# Substitutions in a minibinder against a helix-turn-helix protein

The target was a helix-turn-helix domain-containing protein from Synechococcaceae.

Target sequence: MVAGLSCLTPERVPSPGELLRTELERRGWSQSKLALLCGVSMTTVNRVISNRRGITPRLDAVLHRVLGSEPGYWLACNQRYRRSLGVRSAG

Starting minibinder sequence: MEFIRFEGLSEEEVEKAFEIMDEYYNYMAERDKDNPSDDDDDGDIVKYDPEEGVIEINNPELAEFVKEALKEWIKEKNS

Predicted starting complex, target first:
């Protein structure tokens, strides 16, 4: 059920947290398992998943190694999402 | 930094422990969803040795939550 004209807008850009959640579901992994494999805190993973924190270059690097994505994939997802929200990239 | 150690865990118990940890953090995030934080925290570090079936946790509250929930799960499984 949509309120107003949201159904007429272009397809929205998924957040890095949404994409990461989908990937974990496909693998049957908990957030805790991902944090352990990446060597990052449980809070960091949870905040990324819930869109309370973005993807840093360091986090992108460990996600690339653990998940087998292209290098820079998650960082690019984050930058694309931020642009879709009207947040300008610093660089 | 002090770690609380869980040893002798079966593969099933390890998987359950991971699920319990997710429940803890999901509950914390839901409780605090209206209070966003820009601060980095020190982070909870969990170490896991799959060959030995050992999990080490540096957060006493998380470790106690896991201990109690895992104990309950084992009792229910054995009932």

All structures and outcomes described here came from computational prediction and may not reflect real binding.

## The first helix and the acidic loop

The first trial put methionine in place of Pro36 and glycine in place of Asp44 in the binder. Predicted affinity fell below that of the parent, the best design so far. These loop residues had only grazed the target, Pro36 at Arg52 and Asp44 at Ser41 to Thr43, yet the variant could not be placed reliably. Both substitutions may have loosened the loop.

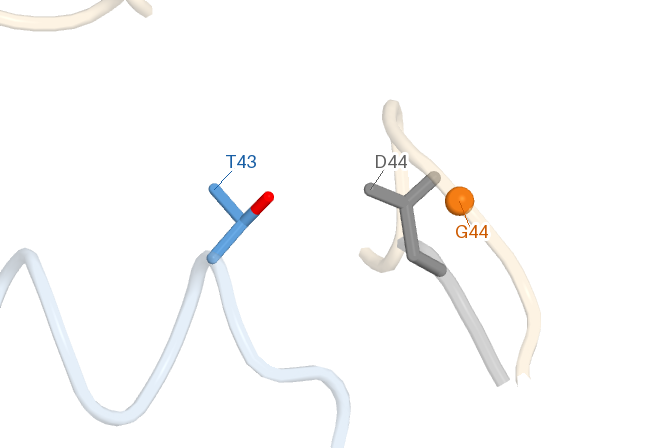
Glycine in place of Asp44 near the target's Thr43, with old side chains gray, new ones orange and target residues blue. Throughout, dashed lines are the polar contacts of just the one model drawn; the text follows the consensus of the predictions, so the two can differ.

With alanine in place of Asn26 and methionine in place of Lys33, the binder was expected to bind worse. Asn26, in the first helix, had hydrogen-bonded to the target's Asn46, which an alanine side chain cannot do, while Lys33 had merely brushed the target's Arg52. No dependable pose emerged.

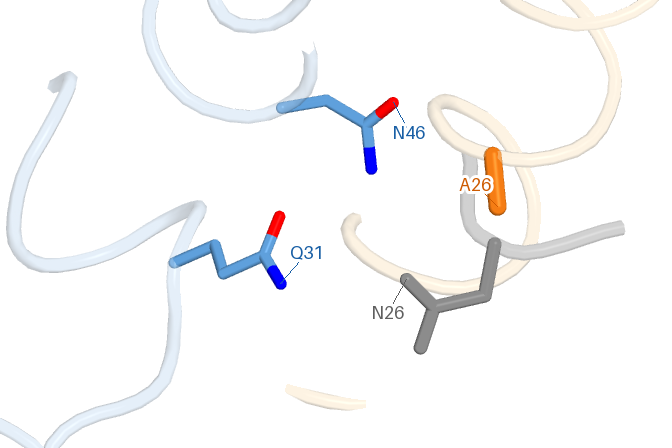
Alanine in place of Asn26, with the target's Gln31 and Asn46.

Introduced into the parent, asparagine in place of Asp22 and tyrosine in place of Asp32 impaired predicted binding. Asp22 had lain against the target's Ser30 and Gln31, hydrogen-bonding to the backbone of Gln31 and Ser32 and to the Ser32 side chain. A carboxylate suits such exposed donors at the start of a helix. The binder's Asp32 had been peripheral, and the variant's position was uncertain.

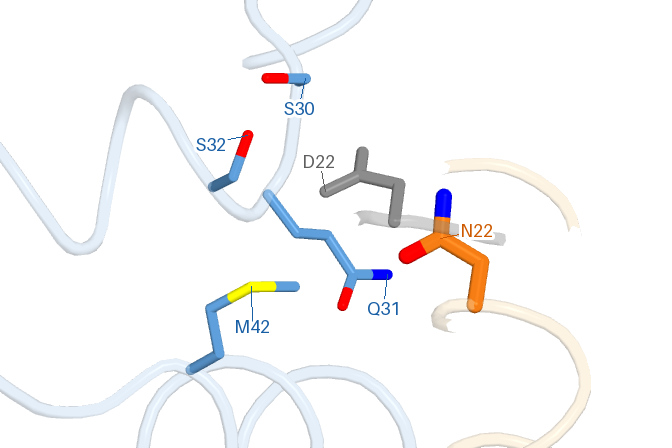
Asparagine in place of Asp22, with the target's Ser30, Gln31, Ser32 and Met42.

The next trial paired asparagine in place of Asp22 with arginine in place of Gly43, and computed affinity dropped. Loop residue Gly43 had made no lasting contact. A second unresolved complex with asparagine suggested that the carboxylate mattered, although neither trial tested it alone.

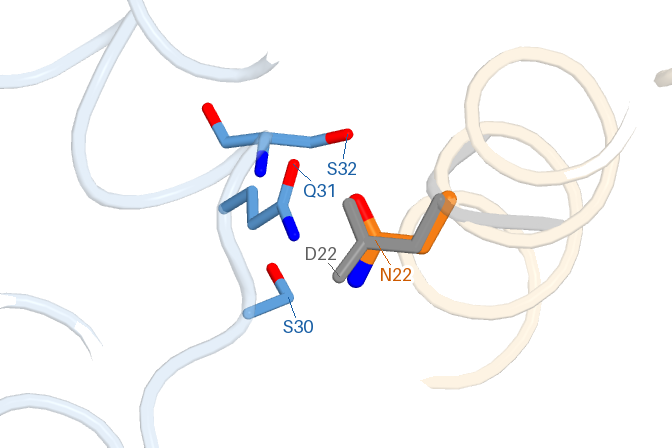
Asparagine in place of Asp22, overlaid on the parent's pose beside the target's Ser30, Gln31 and Ser32.

With alanine in place of Glu15, phenylalanine in place of Met21, and glutamate in place of both Asp40 and Asp41, the binder probably bound worse, according to the prediction. Met21 had rested on the target's Ser32 and Asp40 had formed a salt bridge with its Arg53, while the other two made glancing contacts. Without a trustworthy pose, no single cause could be identified.

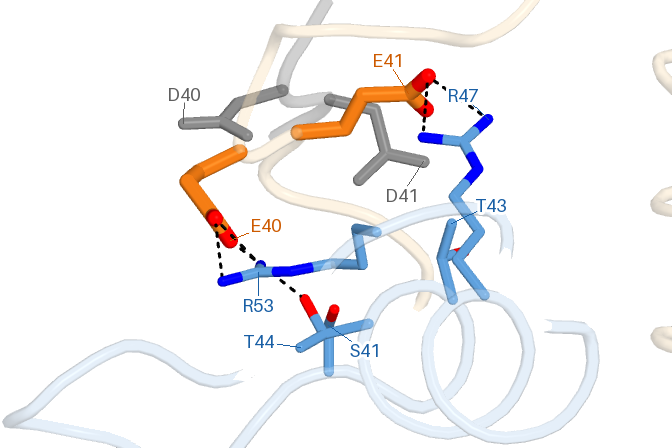
Glutamate in place of Asp40 and Asp41, with the target's Ser41, Thr43, Arg47 and Arg53.

Threonine in place of Asp22, leucine in place of Asn26, glutamine in place of Lys33 and methionine in place of Tyr48 together weakened modelled binding. They removed the side chains that had hydrogen-bonded to the target's Gln31, Ser32 and Asn46, along with the strand tyrosine lying on its Leu36. Any of these losses might explain the lack of a settled pose.

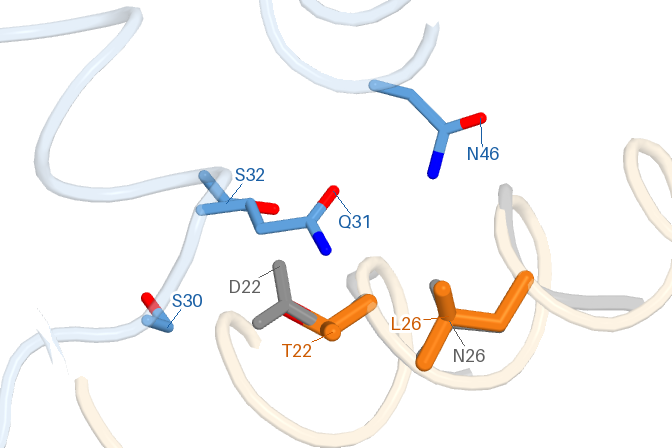
Threonine in place of Asp22 and leucine in place of Asn26, overlaid on the parent's pose near the target's Ser32 and Asn46.

Tyrosine in place of Glu19, combined with proline in place of Gly43, raised predicted affinity. Neither original residue had held a steady contact. Tyr19 now hydrogen-bonded to the backbone of the target's Gly28 and covered Ser30, while Pro43 met the target's Val40 and may have stiffened the loop. The binder's Phe18 gained a backbone hydrogen bond to Ser32, its Met21 reached Met42 and its Asp41 settled against Ser41, although its Tyr48 eased off Leu36. Both substitutions were carried forward in the new parent.

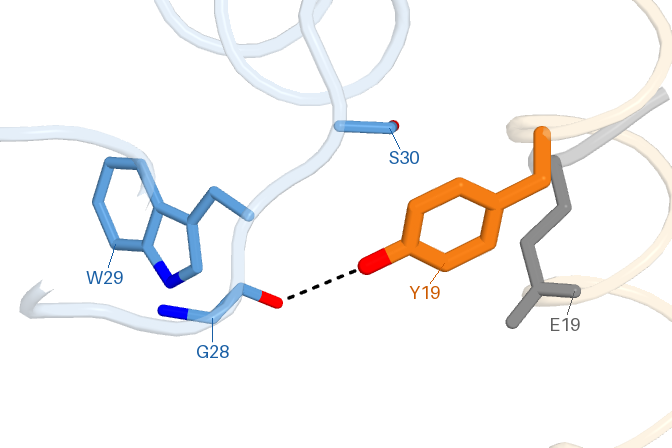
Tyrosine in place of Glu19, with the target's Gly28, Trp29 and Ser30.

## The surface around the target's Met42 and Thr43

With glutamate in place of both Asp39 and Asp42, the binder was predicted to bind less well. These loop aspartates had only skimmed the target's Arg47 and Ser41, respectively. The substitutions preserved charge, yet no reliable pose was found, which such faint contacts did not explain.

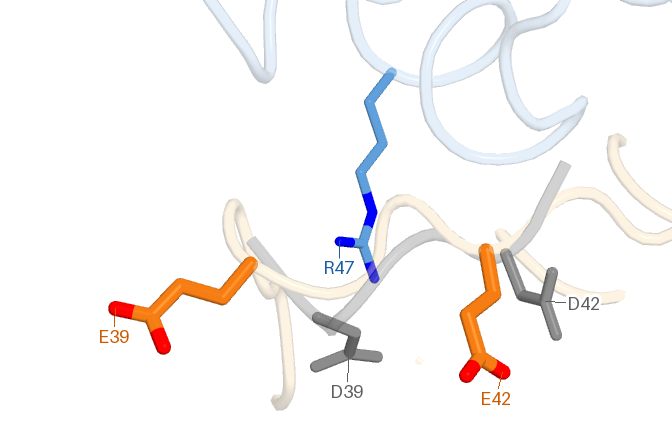
Glutamate in place of Asp39 and Asp42, overlaid on the parent's pose near the target's Arg47.

Phenylalanine in place of Tyr25 and glutamate in place of Asp39 impaired computed binding. Tyr25, in the first helix, had lain across the target's Met42, Thr43 and Asn46, and the ring without its hydroxyl no longer reached Thr43. Residue 39 went from grazing the target's Arg47 to grazing Arg53, and the binder's Ser37 lost its backbone hydrogen bond to Arg47. Either loss could have contributed.

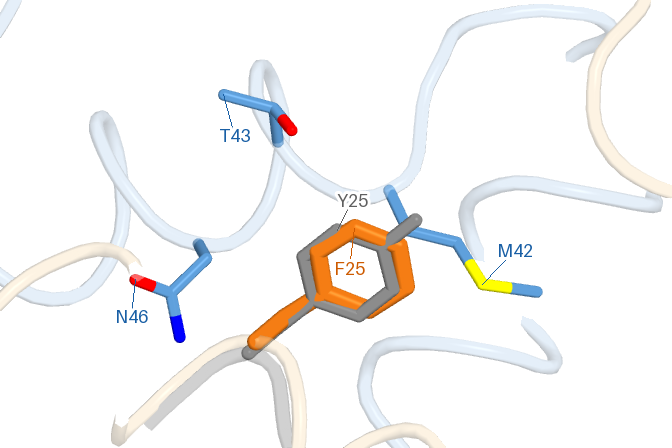
Phenylalanine in place of Tyr25, with the target's Met42, Thr43 and Asn46.

Arginine in place of Glu30 and glutamine in place of Tyr48 lowered predicted affinity sharply, leaving the pose undetermined. Glu30 had just touched the target's Arg52, so reversing its charge may have introduced repulsion. Tyr48 had been in marginal contact with the target's Leu36, but might also have supported the binder's fold.

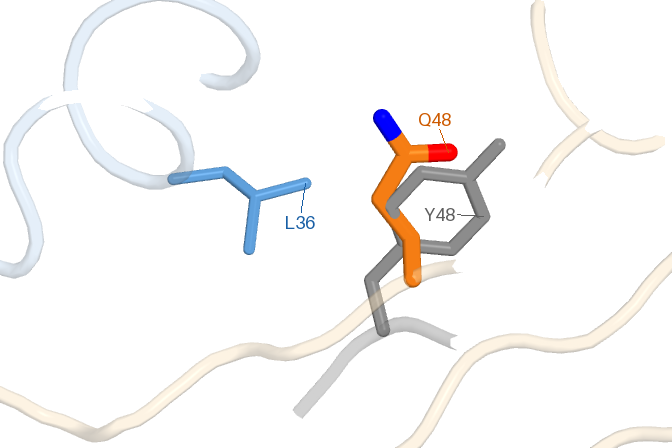
Glutamine in place of Tyr48, with the target's Leu36.

With asparagine in place of Phe18, phenylalanine in place of Tyr25, serine in place of Glu30 and glutamine in place of Asp39, the binder was expected to bind far worse. Phe18 had covered the target's Ser32, Lys33 and Leu36, a surface that a small polar amide would fill poorly. Two acids near the target's Arg47 and Arg52 were also neutralised. The complex was too uncertain to separate these effects.

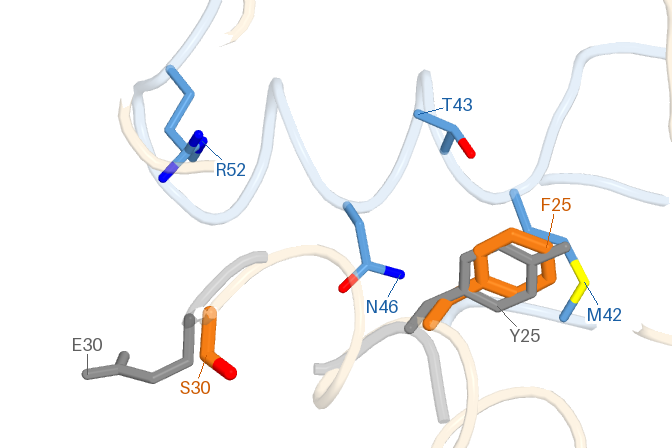
Phenylalanine in place of Tyr25 and serine in place of Glu30, with the target's Met42, Thr43, Asn46 and Arg52.

Introduced together, phenylalanine in place of Tyr25, glutamate in place of Asp39, proline in place of Asp40 and glutamate in place of Asp41 greatly strengthened predicted binding. Phe25 again gave up the target's Thr43, and Glu39 made no steady contact. However, Pro40 now lay against Thr43, where Asp40 had been unengaged in this parent. Glu41 kept the aspartate's contact with the target's Ser41 and added hydrogen bonds to the backbone of Met42 and Thr43 and to the Thr43 side chain.

Because the first two substitutions had fared worse on their own, the gain pointed to Pro40 and Glu41 as a pair. The longer acid apparently reached the start of a second target helix, perhaps positioned by the proline, since it had brought no evident benefit in its earlier combination. All four substitutions passed into the parent.

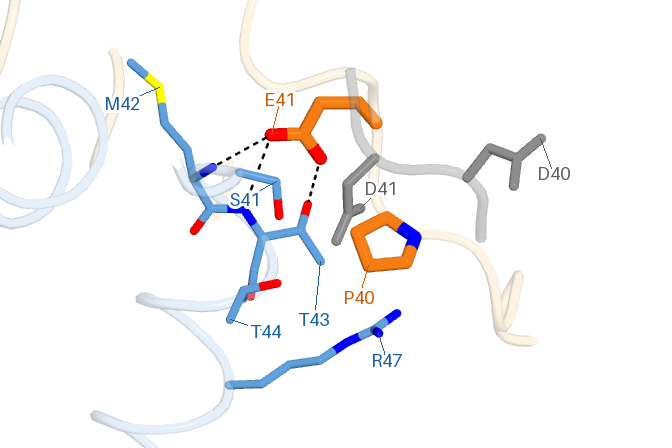
Proline in place of Asp40 and glutamate in place of Asp41, with the old binder overlaid on the new pose near the target's Ser41, Met42 and Thr43.

The following trial put tyrosine in place of Phe25, threonine in place of both Pro40 and Pro43, and methionine in place of Val46. Modelled affinity fell steeply. The ring at 25 kept its partners, and Met46, in the strand, added the target's Ser32 to the valine's contacts with Leu36 and Met42. The threonines, however, lost the prolines' packing on the target's Thr43, Gly39 and Val40, and Glu41 lost its backbone bonds to Met42 and Thr43. A more flexible loop was a plausible cause.

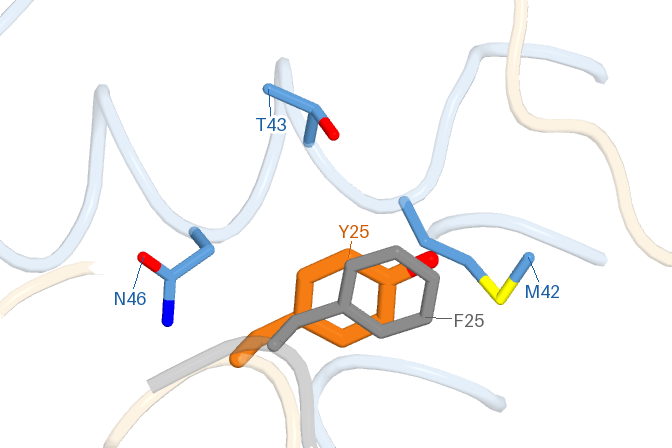
Tyrosine in place of Phe25, with the target's Met42, Thr43 and Asn46.

With tyrosine in place of Phe18 and methionine in place of Glu41, the binder was predicted to bind much more weakly and had no dependable pose. Methionine could not reproduce the glutamate's hydrogen bonds to the target's Met42 and Thr43. The added hydroxyl at 18 may also have been awkward beside the target's Ser32 and Leu36.

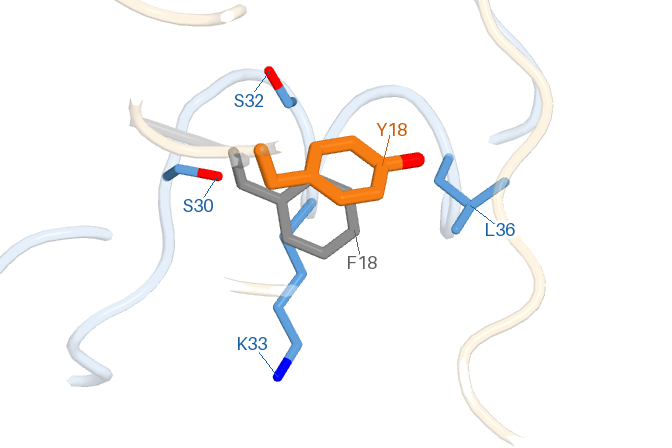
Tyrosine in place of Phe18, with the target's Ser30, Ser32, Lys33 and Leu36.

## The periphery and the helical face

Glutamine in place of Met1 and arginine in place of Glu52 improved computed binding. Neither binder position engaged the target before or after. Phe18 lost its packing on the target's Ser32, and Phe25 its packing on Asn46, so the contacts offered no explanation. Both substitutions were retained in the parent.

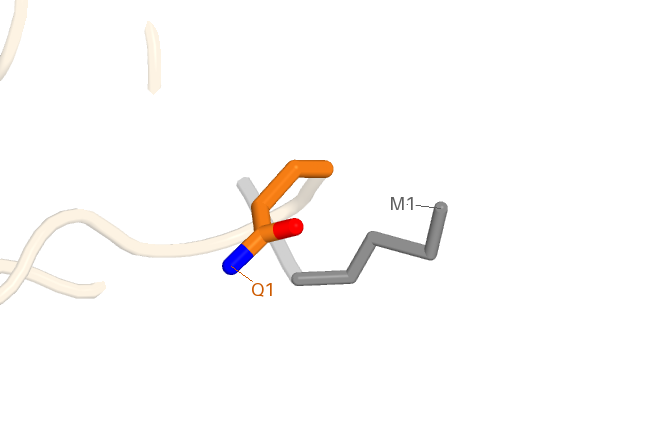
Glutamine in place of Met1, with no target residue close enough to be drawn.

Leucine in place of Phe18, tryptophan in place of both Tyr19 and Met21, and isoleucine in place of Pro40 reduced predicted affinity markedly. Leu18 and Trp21 kept their predecessors' partners, but the binder shifted. Trp19 lay on the target's Trp29 and Ser30 without the tyrosine's bond to Gly28, and Ile40 left the target's Thr43. Asp22 and Glu41 each lost hydrogen bonding, to the target's Ser32 and Met42 respectively. New packing on its Leu36 and Met42 apparently did not compensate.

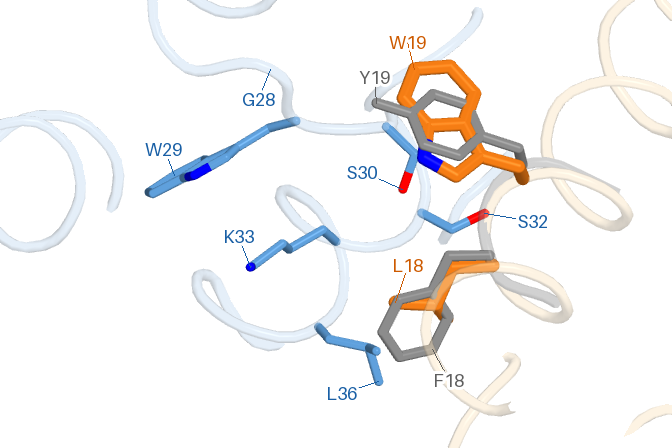
Leucine in place of Phe18 and tryptophan in place of Tyr19, with the target's Gly28, Trp29, Ser30, Ser32 and Leu36.

With glutamate in place of both Tyr19 and Asp22, leucine in place of Phe25 and alanine in place of Tyr48, the binder was expected to bind far worse. The rings covering the target's Ser30 and Met42 were gone, and the longer acid at 22 may have overshot the donors of Gln31 and Ser32. No reliable pose was available to test this.

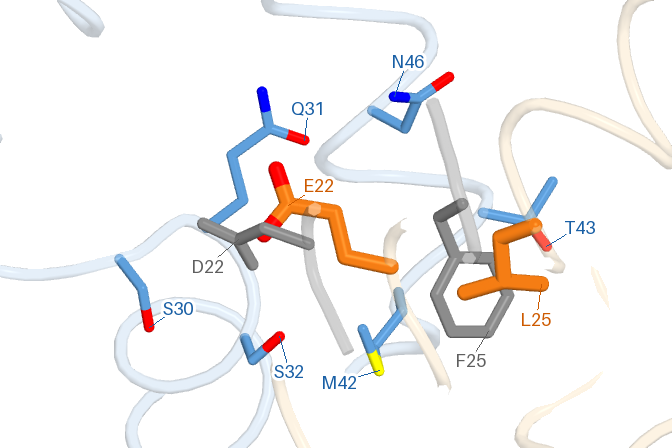
Glutamate in place of Asp22 and leucine in place of Phe25, with the target's Ser30, Gln31, Ser32 and Met42.

Alanine in place of Asp22 and asparagine in place of Phe25 severely impaired predicted binding, and the complex remained unresolved. Alanine offered no side-chain acceptor for the target's Gln31 and Ser32, while asparagine was a poor match for its nonpolar Met42.

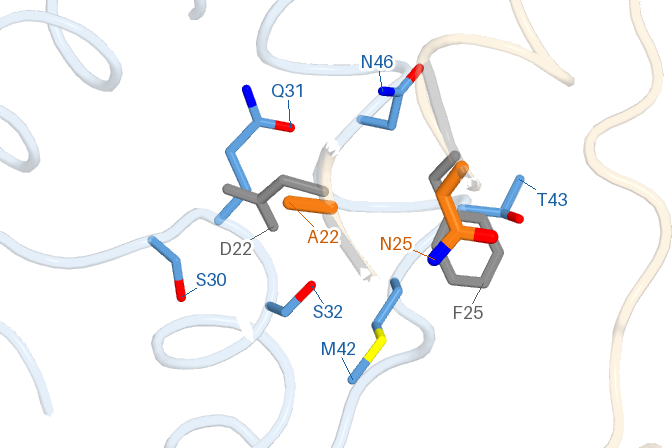
Alanine in place of Asp22 and asparagine in place of Phe25, overlaid on the parent's pose near the target's Gln31, Ser32 and Met42.

Glutamate in place of Asp42, together with lysine in place of Glu68, lowered computed affinity greatly. Neither original residue had engaged the target, and Lys68, in the second helix, stayed clear. Glu42 brushed the target's Ser41, while Pro40 came away from the target's Thr43 and Glu41 lost its hold on Ser41 and the Met42 backbone. The loop seemed sensitive to its neighbours, although an effect of Lys68 could not be excluded.

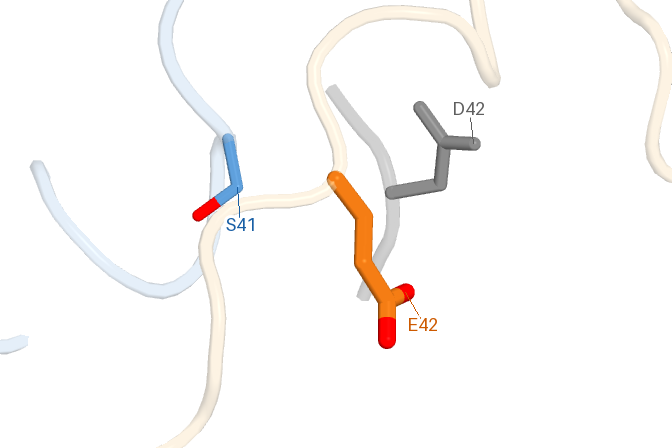
Glutamate in place of Asp42, with the target's Ser41.

## What the predictions favored

The best design was the parent that had acquired Gln1 and Arg52, alongside Tyr19, Phe25, Glu39, Pro40, Glu41 and Pro43. It had a confidently modelled interface and was predicted to bind far better than the starting design.

Final sequence: QEFIRFEGLSEEEVEKAFYIMDEYFNYMAERDKDNPSDEPEDPDIVKYDPERGVIEINNPELAEFVKEALKEWIKEKNS

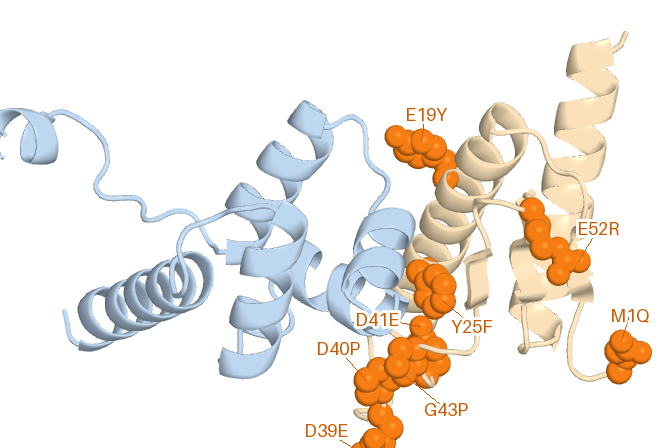
The final complex, with the target pale blue, the binder pale orange and side chains that differ from the start as orange spheres.

The predictions favored two acidic anchors on the binder: aspartate at 22 for the target's Gln31 and Ser32, and glutamate at 41 for its Met42 and Thr43. Prolines at 40 and 43 flanked the glutamate and rested on the target's Thr43 and Val40.

Around these anchors, the favored binder offered largely nonpolar side chains: Phe18 for the target's Lys33 and Leu36, Met21 and an aromatic ring at 25 for Met42, and Val46 for Leu36 and Met42. Polar contacts completed the edges, with the binder's Tyr19 bonding to Gly28, Asn26 to Asn46 and Glu15 to Lys33, and the backbone of its Ala29 and Ser37 to Arg52 and Arg47.

The predictions disfavored variants that replaced Asp22, even conservatively, put small polar residues at 18 or 25, removed the loop prolines or lengthened Asp42. These substitutions always came with others, so their individual costs remained inferences. Most consistently, added packing did not rescue designs in which the acidic anchors had lost hydrogen bonds.